# A nanobody against a Sphingomonas DUF6894 protein

The target was a DUF6894 domain-containing protein from Sphingomonas: MRYFFHINDGKDLRDSVGVEFASTHEARLQAVQTAGALIADNAHQFWAAEEWSMVVTDADNLILFMLTFNGTMAPAAEQLIRLPQHFLPQIGIPRSGA

The starting binder was a nanobody (VHH): QVQLQESGGGLVQAGGSLRLSCTTSGLDLSNRAISWFRQAPGEEREFVGAIKYSDGSTDYADSVKGRFTISRDNAKNTFYLQMNSLKTEDTAVYYCAASAGPTYRGRNFITYWGQGTQVTVSS

The predicted pose of the binder on its target:
Amino acid sequence: MRYFFHINDGKDLRDSVGVEFASTHEARLQAVQTAGALIADNAHQFWAAEEWSMVVTDADNLILFMLTFNGTMAPAAEQLIRLPQHFLPQIGIPRSGA
Amino acid sequence: QVQLQESGGGLVQAGGSLRLSCTTSGLDLSNRAISWFRQAPGEEREFVGAIKYSDGSTDYADSVKGRFTISRDNAKNTFYLQMNSLKTEDTAVYYCAASAGPTYRGRNFITYWGQGTQVTVSS
């Protein structure tokens, strides 16, 4: 099946060519590897846009899956948000002390 | 700094041959392909062929299969496009390109481009 990889990195980059993969599983793996490499190669530009996205479609523009990457700056000024030190992310793990 | 530098373009008669070169520097190629794209006036850049750095495997657009061959030097810093049996429709600016990862056929997968070299095929 032919998969079309449309990218938005602040500009809309349509894929008119596509790539053949034997399965959707293979297409998803390649999408992740490709997105990671594109972001890494263009790291100096990543913060110029609000979102980086890859939308993967078939030949009829049916969306099959999508990837999104976002960076968020902390609020400026005197109000700082801190990650809680005593946060318990898993149910059933006791927190001792402090 | 990443650089891709093409050379070897020029004027050639139909049926003739030409060899383009691409010298790469400043880039780890281990998970990439080196690709050739071409652009005729008023058209989008189209895929011509690629060589995966990891295993040297090659892939070609249908329009050039059997006529064009991609190879690399022993140091693997220089890549070649041997163009045989040239046709007037092969006239274009030819670009060397490096893919971001293992996928290389579409322009959206390319992160580094050379400046291009003109190939003109006269009848």
């Amino acid at each position: 099946m032919r998969y079309f990889f449309h990218i938005n990195d602040g500009k809309d980059l349509r894929d008119s060519v596509g790539v053949e993969f034997a399965s959707t599983h293979e297409a998803r793996l390649q999408a992740v590897q490709t997105a990671g490499a594109l972001i890494a190669d263009n790291a100096h530009q990543f913060w110029a846009a609000e979102e980086w996205s890859m939308v993967v479609t078939d030949a009829d523009n049916l969306i099959l899956f999508m990837l999104t990457f976002n960076g968020t700056m902390a609020p400026a000024a005197e109000q700082l948000i801190r990650l809680p030190q005593h946060f318990l992310p898993q149910i059933g793990i006791p927190r001792s002390g402090a | 700094q990443v650089q891709l530098q093409e050379s070897g373009g020029g004027l050639v008669q139909a049926g003739g041959s030409l060899r383009l070169s691409c010298t790469t520097s400043g880039l780890d190629l281990s998970n990439r392909a080196i690709s050739w794209f071409r652009q005729a006036p008023g058209e989008e850049r189209e895929f011509v062929g690629a060589i995966k750095y990891s295993d040297g495997s090659t892939d070609y657009a249908d329009s050039v299969k059997g006529r064009f061959t991609i190879s690399r030097d022993n140091a693997k810093n220089t890549f070649y496009l041997q163009m045989n049996s040239l046709k007037t429709e092969d006239t274009a600016v030819y670009y060397c390109a490096a893919s971001a990862g293992p996928t290389y056929r579409g322009r959206n997968f390319i992160t580094y481009w050379g400046q291009g070299t003109q190939v003109t095929v006269s009848s």

Residues are numbered sequentially along each chain, without an antibody numbering scheme. All structures and binding changes here were computational predictions, and none was confirmed by experiment.

The site combined a helical face of the target (Q30, T34, A37, L38, D41) with strand residues (F5, I7, V19) and a loop including L13. The nanobody reached it mainly through CDR3, with R32 contributing from CDR1. Each mutant was compared with the parent sequence, meaning the best design up to that point.

## The central patch and the contacts around D41

The first mutant changed R to P at position 32, G to N at position 101 and F to L at position 109. Binder R32 had formed a salt bridge with target D41, G101 had grazed target A37, and F109 had rested against target F5, V19 and T34. On this target, the set was a probable large impairment. No reliable pose emerged. Losing both a charge pair and an aromatic ring could explain that, though the mutations could not be separated.

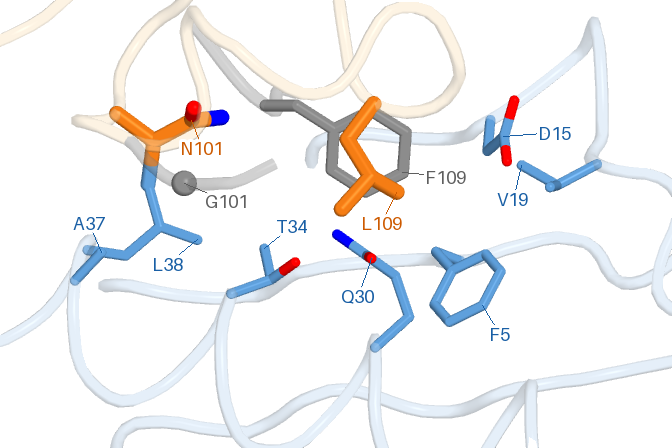
F to L at 109 and G to N at 101 near target F5, V19, T34 and A37, with old side chains gray, new ones orange and target residues blue. These views use one predicted model apiece and draw its polar contacts as dashes; only those that persist from model to model count as bonds in the text.

Next came R to N at position 32, N to I at position 108 and T to Y at position 111. Like R32, binder T111 had engaged target D41, in its case by a hydrogen bond. Binder N108 had hydrogen-bonded to the backbone of target F5 and L13 while touching I7 and L13. The combination was likely a setback. Its placement was uncertain, perhaps because several polar contacts were disturbed together.

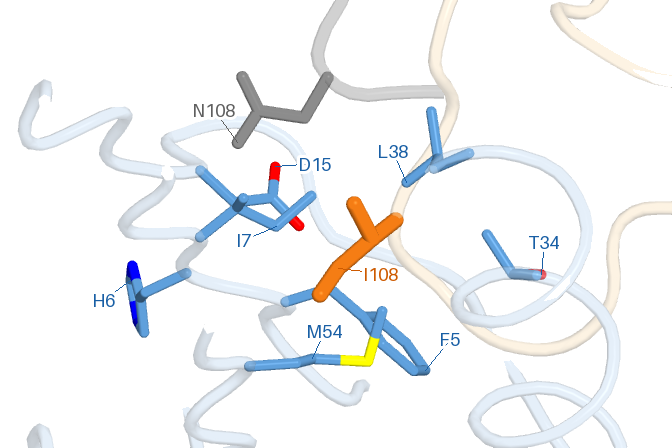
N to I at 108, overlaid on the earlier pose, near target F5, H6 and I7.

T to I at position 111 altered only the residue hydrogen-bonded to target D41. Checked in silico, it looked like a downgrade, with no dependable binding geometry. Isoleucine keeps threonine's branching but lacks its hydroxyl, so it presumably left the carboxylate short of a partner.

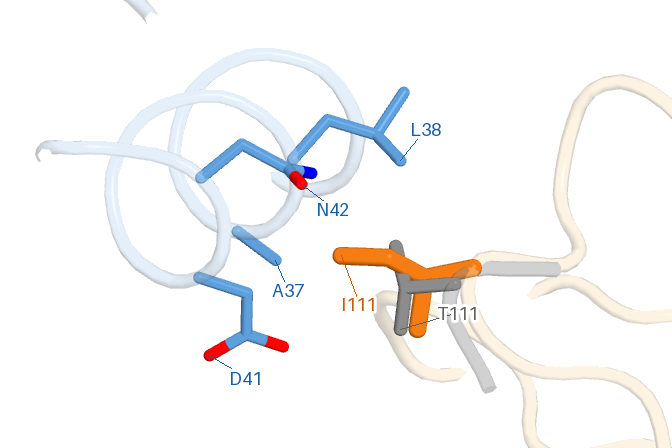
T to I at 111 beside target L38, D41 and N42.

Y to F at position 112 removed the hydroxyl from a ring that lay against target D41. The prediction was a probable wash, and the parent sequence stayed. F112 made the same contact, suggesting that this hydroxyl contributed little.

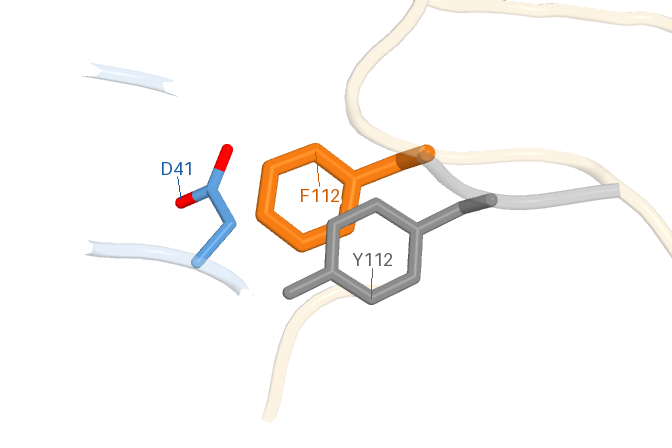
Y to F at 112 beside target D41.

## The strand edge and its neighbors

N to K at position 108 replaced the amide bonded to the backbone of target F5 and L13. This was likely a setback, and the complex could not be modelled with confidence. A short amide can both donate and accept hydrogen bonds, whereas lysine's long, charged side chain only donates and probably fitted this backbone poorly.

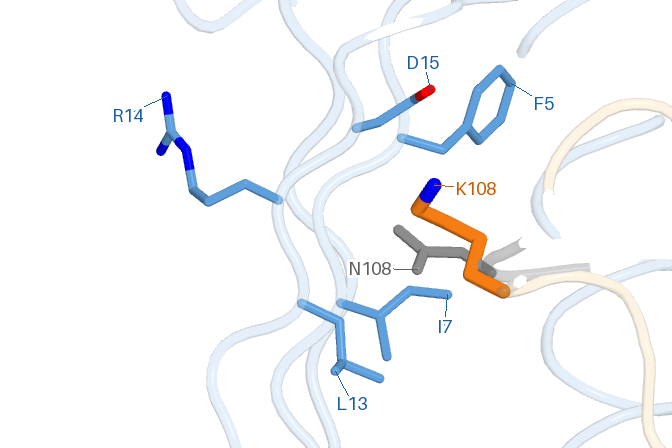
N to K at 108 near target F5, I7 and L13.

Another mutant combined R to K at position 32, T to D at position 103 and T to E at position 111. Binder R32 and T111 had held target D41, while T103 had touched target V19 and hydrogen-bonded to Q30. In silico, this looked like a downgrade. No pose was trustworthy. Repulsion between binder E111 and target D41 was one plausible contributor.

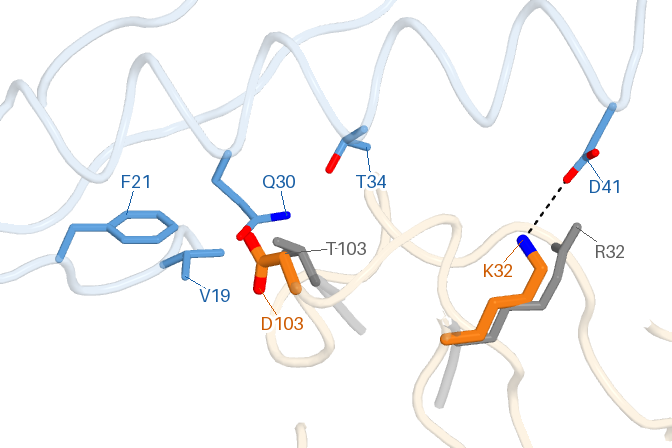
T to D at 103 and R to K at 32, with target V19, Q30 and D41.

N to L at position 108, F to R at position 109 and Y to F at position 112 followed. The old residues had met the target's strand backbone, its F5/V19/T34 patch and D41, respectively. The forecast was a probable large impairment, without a settled pose. Since the mutation at 112 had been neutral alone, suspicion fell on the lost amide and the charge placed in a largely nonpolar patch.

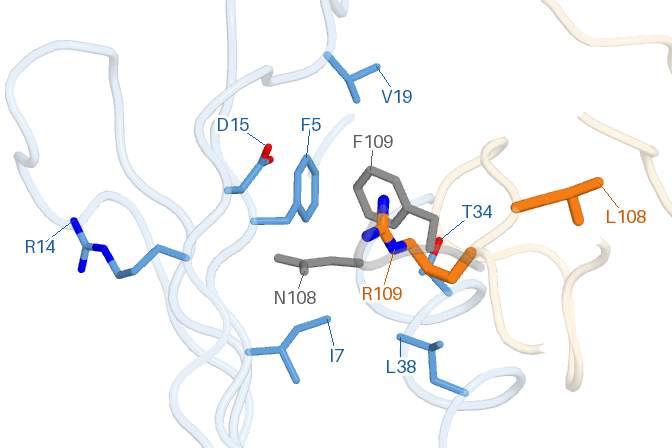
N to L at 108 and F to R at 109, overlaid on the earlier pose, near target F5, I7, V19 and T34.

## CDR3 from the helix to the loop

Y to R at position 104 came with T to S at position 111 and Y to F at position 112. Binder Y104 had made no lasting contact, and the other two had touched target D41. This was likely an improvement, and it became the parent sequence. S111 kept the hydrogen bond, F112 kept its contact, and R104 had no steady partner. The contacts therefore did not explain the gain.

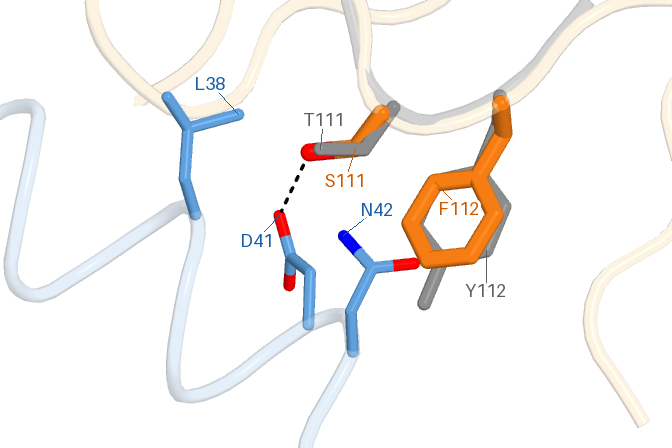
T to S at 111 and Y to F at 112 near target L38, D41 and N42.

S to L at position 111 again replaced the hydroxyl bonded to target D41. The computed result looked like a large downgrade, with no credible pose. Together with the isoleucine mutant, it suggested that this position needed a small hydrogen-bonding side chain.

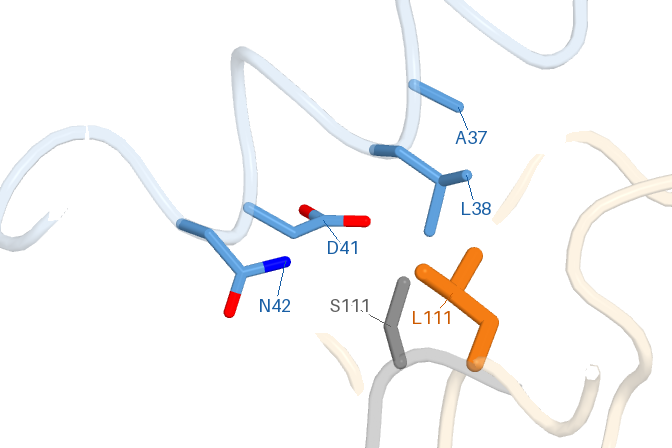
S to L at 111 beside target L38, D41 and N42.

The next mutant carried N to H at position 108, F to Y at position 109 and F to Y at position 112. In this parent, binder N108 had bonded to the backbone of target F5, L13 and R14, F109 had covered the central patch, and F112 had touched target D41. Together they were a probable impairment. H108 touched target L13, R14 and D15 but kept only the R14 backbone bond. Y109 lost target V19 and hydrogen-bonded to D15, while Y112 bonded to D41. The new hydrogen bonds apparently did not repay what was lost.

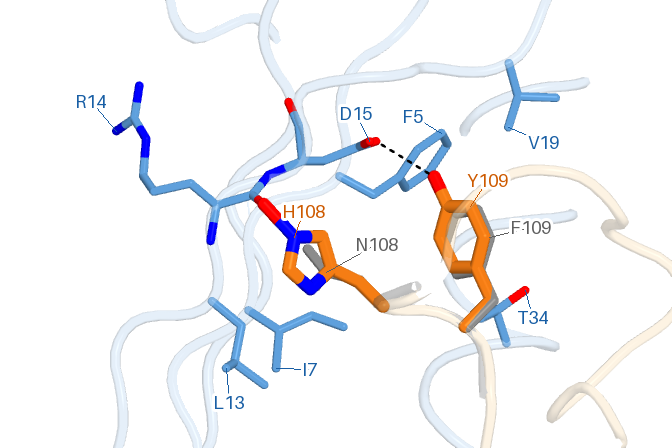
F to Y at 109 and N to H at 108 among target F5, L13, R14, D15 and V19.

P to N at position 102, G to S at position 106 and R to S at position 107 were tried together. Binder P102 had brushed target Q30 and Q33, and the others had no persistent contacts. The trio was likely an improvement and was carried forward. S106 hydrogen-bonded to target D15, while N102 and S107 made no steady contact. The added bond may have helped, but so might altered loop flexibility.

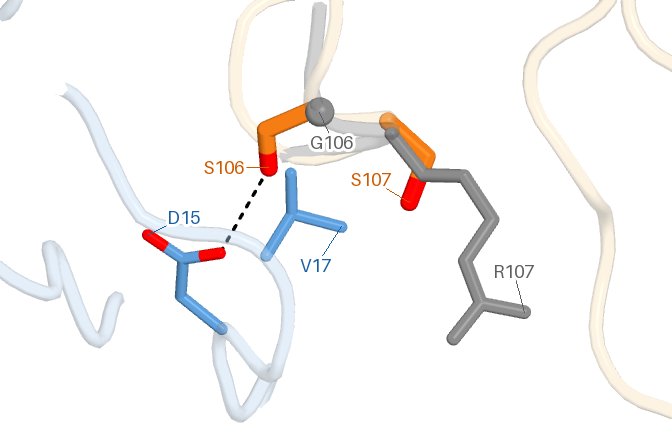
G to S at 106 and R to S at 107 near target D15 and V17.

## The middle of CDR3

D to T at position 28 accompanied N to L at position 108 and F to Y at position 112. Binder D28 had lacked a stable contact, N108 had bonded to the target backbone, and F112 had lain against target D41. Checked computationally, the mutant looked like a downgrade. T28 stayed unengaged and Y112 still met D41. L108 touched target I7, L13 and D15 without hydrogen bonds, and binder F109 traded target V19 for I7 and L38. Nonpolar contact seemed a poor substitute for the amide's bonds.

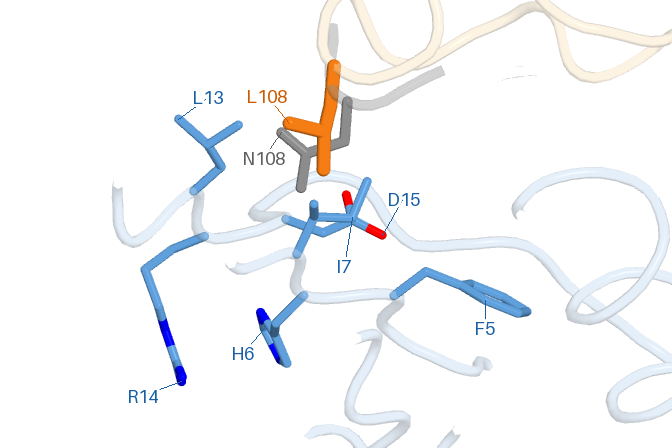
N to L at 108 near target F5, I7, L13 and D15.

F to L at position 109, now alone, replaced the ring against target F5, V19 and T34. It registered as a probable large impairment. L109 retained F5 and T34 but missed V19, and binder N108 no longer nestled against target L13. Leucine was presumably too small to span the patch and support its neighbor.

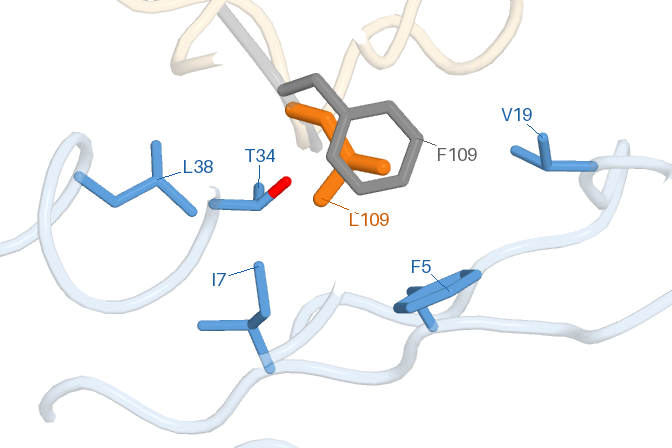
F to L at 109 among target F5, V19 and T34.

T to I at position 103 changed a residue that by now only skimmed target Q30. It was likely an improvement and entered the parent sequence. I103 had no steady contact itself, but binder R104 gained a hydrogen bond to Q30. The benefit was probably indirect, through the shape of the loop.

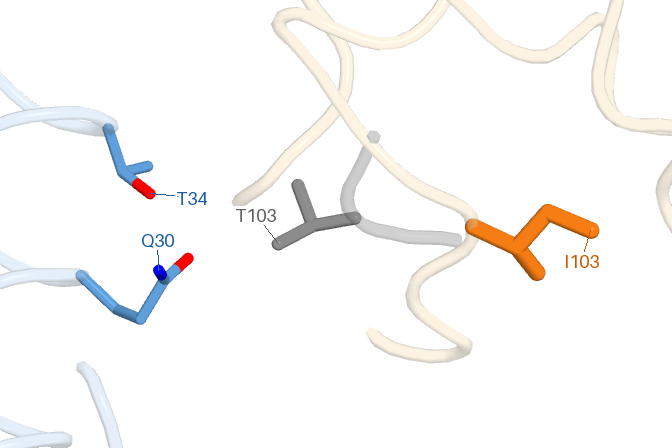
T to I at 103 near target Q30 and T34.

## The helical face and its flanks

R to G at position 32, A to Y at position 100 and F to N at position 112 came next. Binder R32 and F112 had engaged target D41, and A100 had sat against target A37 and L38. In silico, this looked like a large downgrade. No convincing pose remained, possibly because tyrosine crowded the helix while the salt bridge and the ring at 112 disappeared.

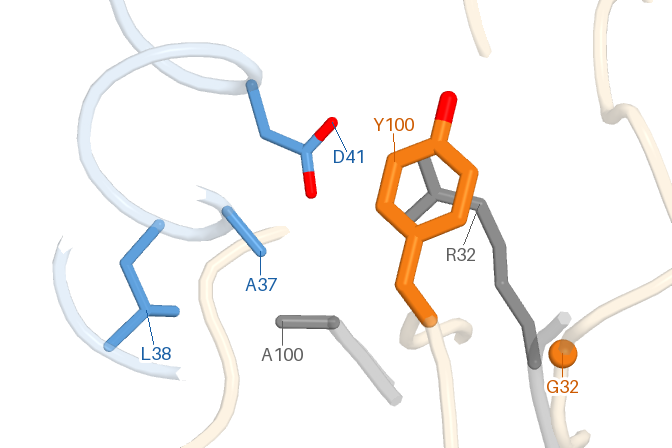
A to Y at 100 and R to G at 32, overlaid on the earlier pose, near target A37, L38 and D41.

R to Y at position 104 was joined by I to V at position 110 and S to T at position 111. Binder R104 had touched target V19 and bonded to Q30, I110 had grazed target L38, and S111 had bonded to target D41. The set was a probable large impairment. Y104 and V110 made no lasting contacts, although T111 kept its bond. Binder I103 picked up target F5 and T34, and binder R105 reached target V17. However, S106 lost its bond to target D15, and N108 lost target I7 and the F5 backbone. Modest substitutions had seemingly rearranged much of the loop.

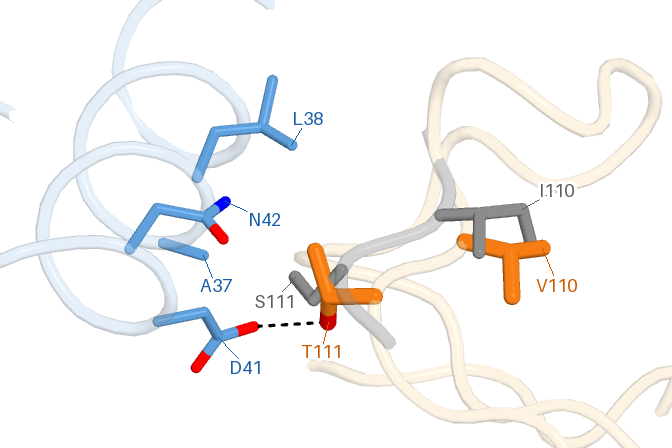
S to T at 111 and I to V at 110 near target A37, L38 and D41.

F to W at position 109, S to P at position 111 and F to L at position 112 altered the contacts with the target's central patch and D41. This was likely a large setback, and the binder could not be placed reliably. A bulkier ring, a missing hydroxyl or proline's backbone constraint could each have contributed.

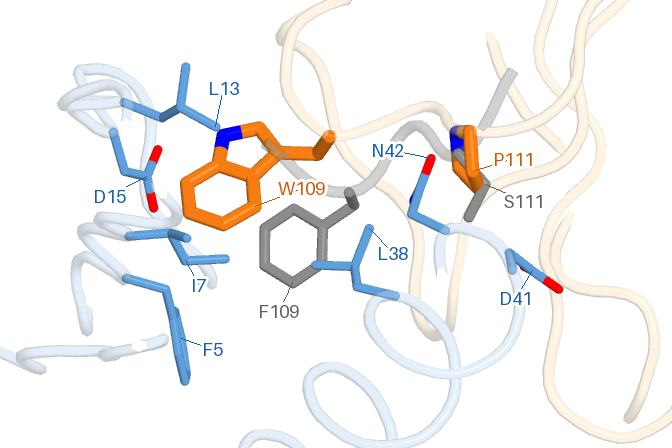
F to W at 109 and S to P at 111 near target F5, I7, L38 and D41.

## The central patch and target loop

F to D at position 109 put a carboxylate in place of the ring covering target F5, V19 and T34. The calculation pointed to a downgrade. The binder adopted a different pose, with D109 only brushing target L13, probably because the patch offered little to a small, charged side chain.

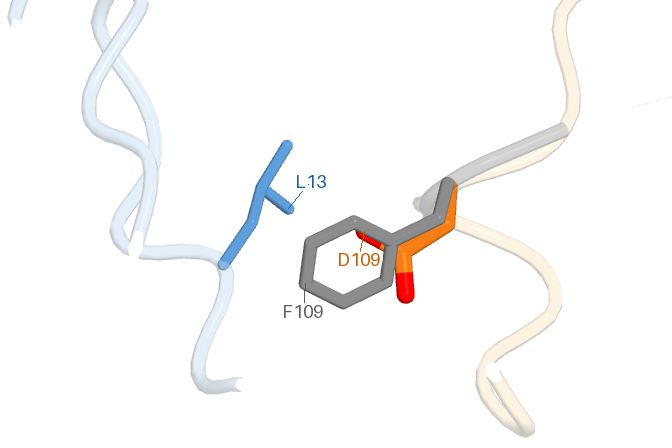
F to D at 109 near target L13, with the old binder overlaid on the new pose.

S to Q at position 106, N to F at position 108 and S to H at position 111 were also combined. Binder S106 had bonded to target D15 and touched V17, N108 had held the target backbone, and S111 had bonded to target D41. The result was a probable large impairment. In a changed pose, Q106 had no steady contact and F108 lay against target V19, Q30 and T34. H111 bonded to the backbone of target F5 and touched I7, L13 and D15. The larger side chains apparently could not sustain the original arrangement.

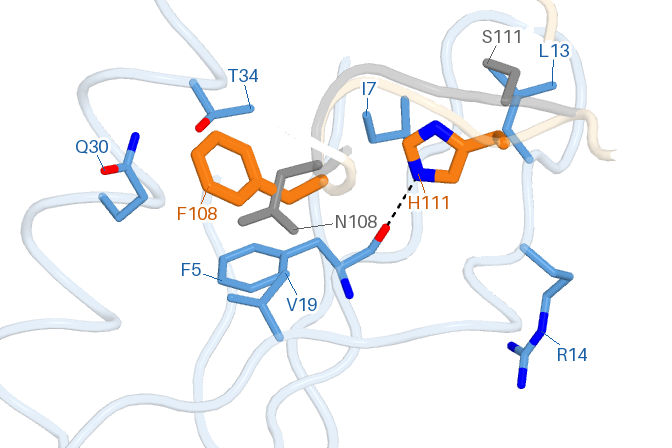
N to F at 108 and S to H at 111, with the old binder overlaid on the new pose, near target F5, I7, V19 and T34.

## The whole interface

The best design carried N102, I103, R104, S106, S107, S111 and F112. It was predicted to bind far better than the start, with a confidently modelled interface.

Its sequence was: QVQLQESGGGLVQAGGSLRLSCTTSGLDLSNRAISWFRQAPGEEREFVGAIKYSDGSTDYADSVKGRFTISRDNAKNTFYLQMNSLKTEDTAVYYCAASAGNIRRSSNFISFWGQGTQVTVSS

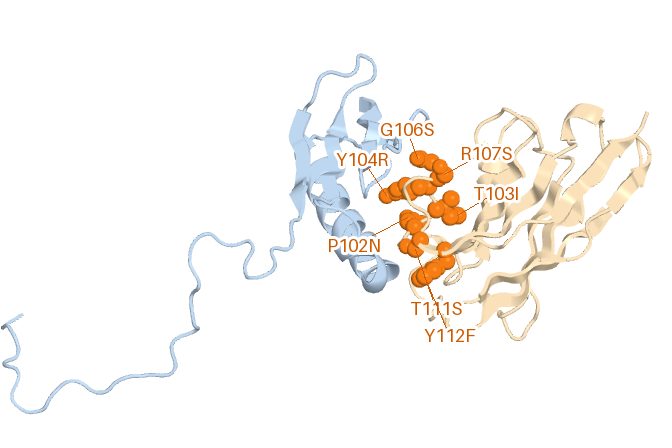
The final complex, with the target pale blue, the binder pale orange and side chains differing from the start shown as orange spheres.

The predictions favored three binder features most clearly: phenylalanine at 109 across target F5, V19 and T34, asparagine at 108 bonded to the backbone of target F5 and L13, and a small hydroxyl residue at 111 facing target D41. An aromatic ring at 112, either F or Y, also suited D41.

Around that core, the favored design had R104 reaching target V19 and Q30, apparently helped by I103, and S106 meeting target D15 and V17. It retained R32 paired with target D41 and a small A100 against target A37 and L38. None of positions 32, 100, 104 and 106 was mutated alone, so their requirements were less certain.

The predictions argued against shrinking or charging position 109, replacing the amide at 108, and putting larger nonpolar side chains at 111.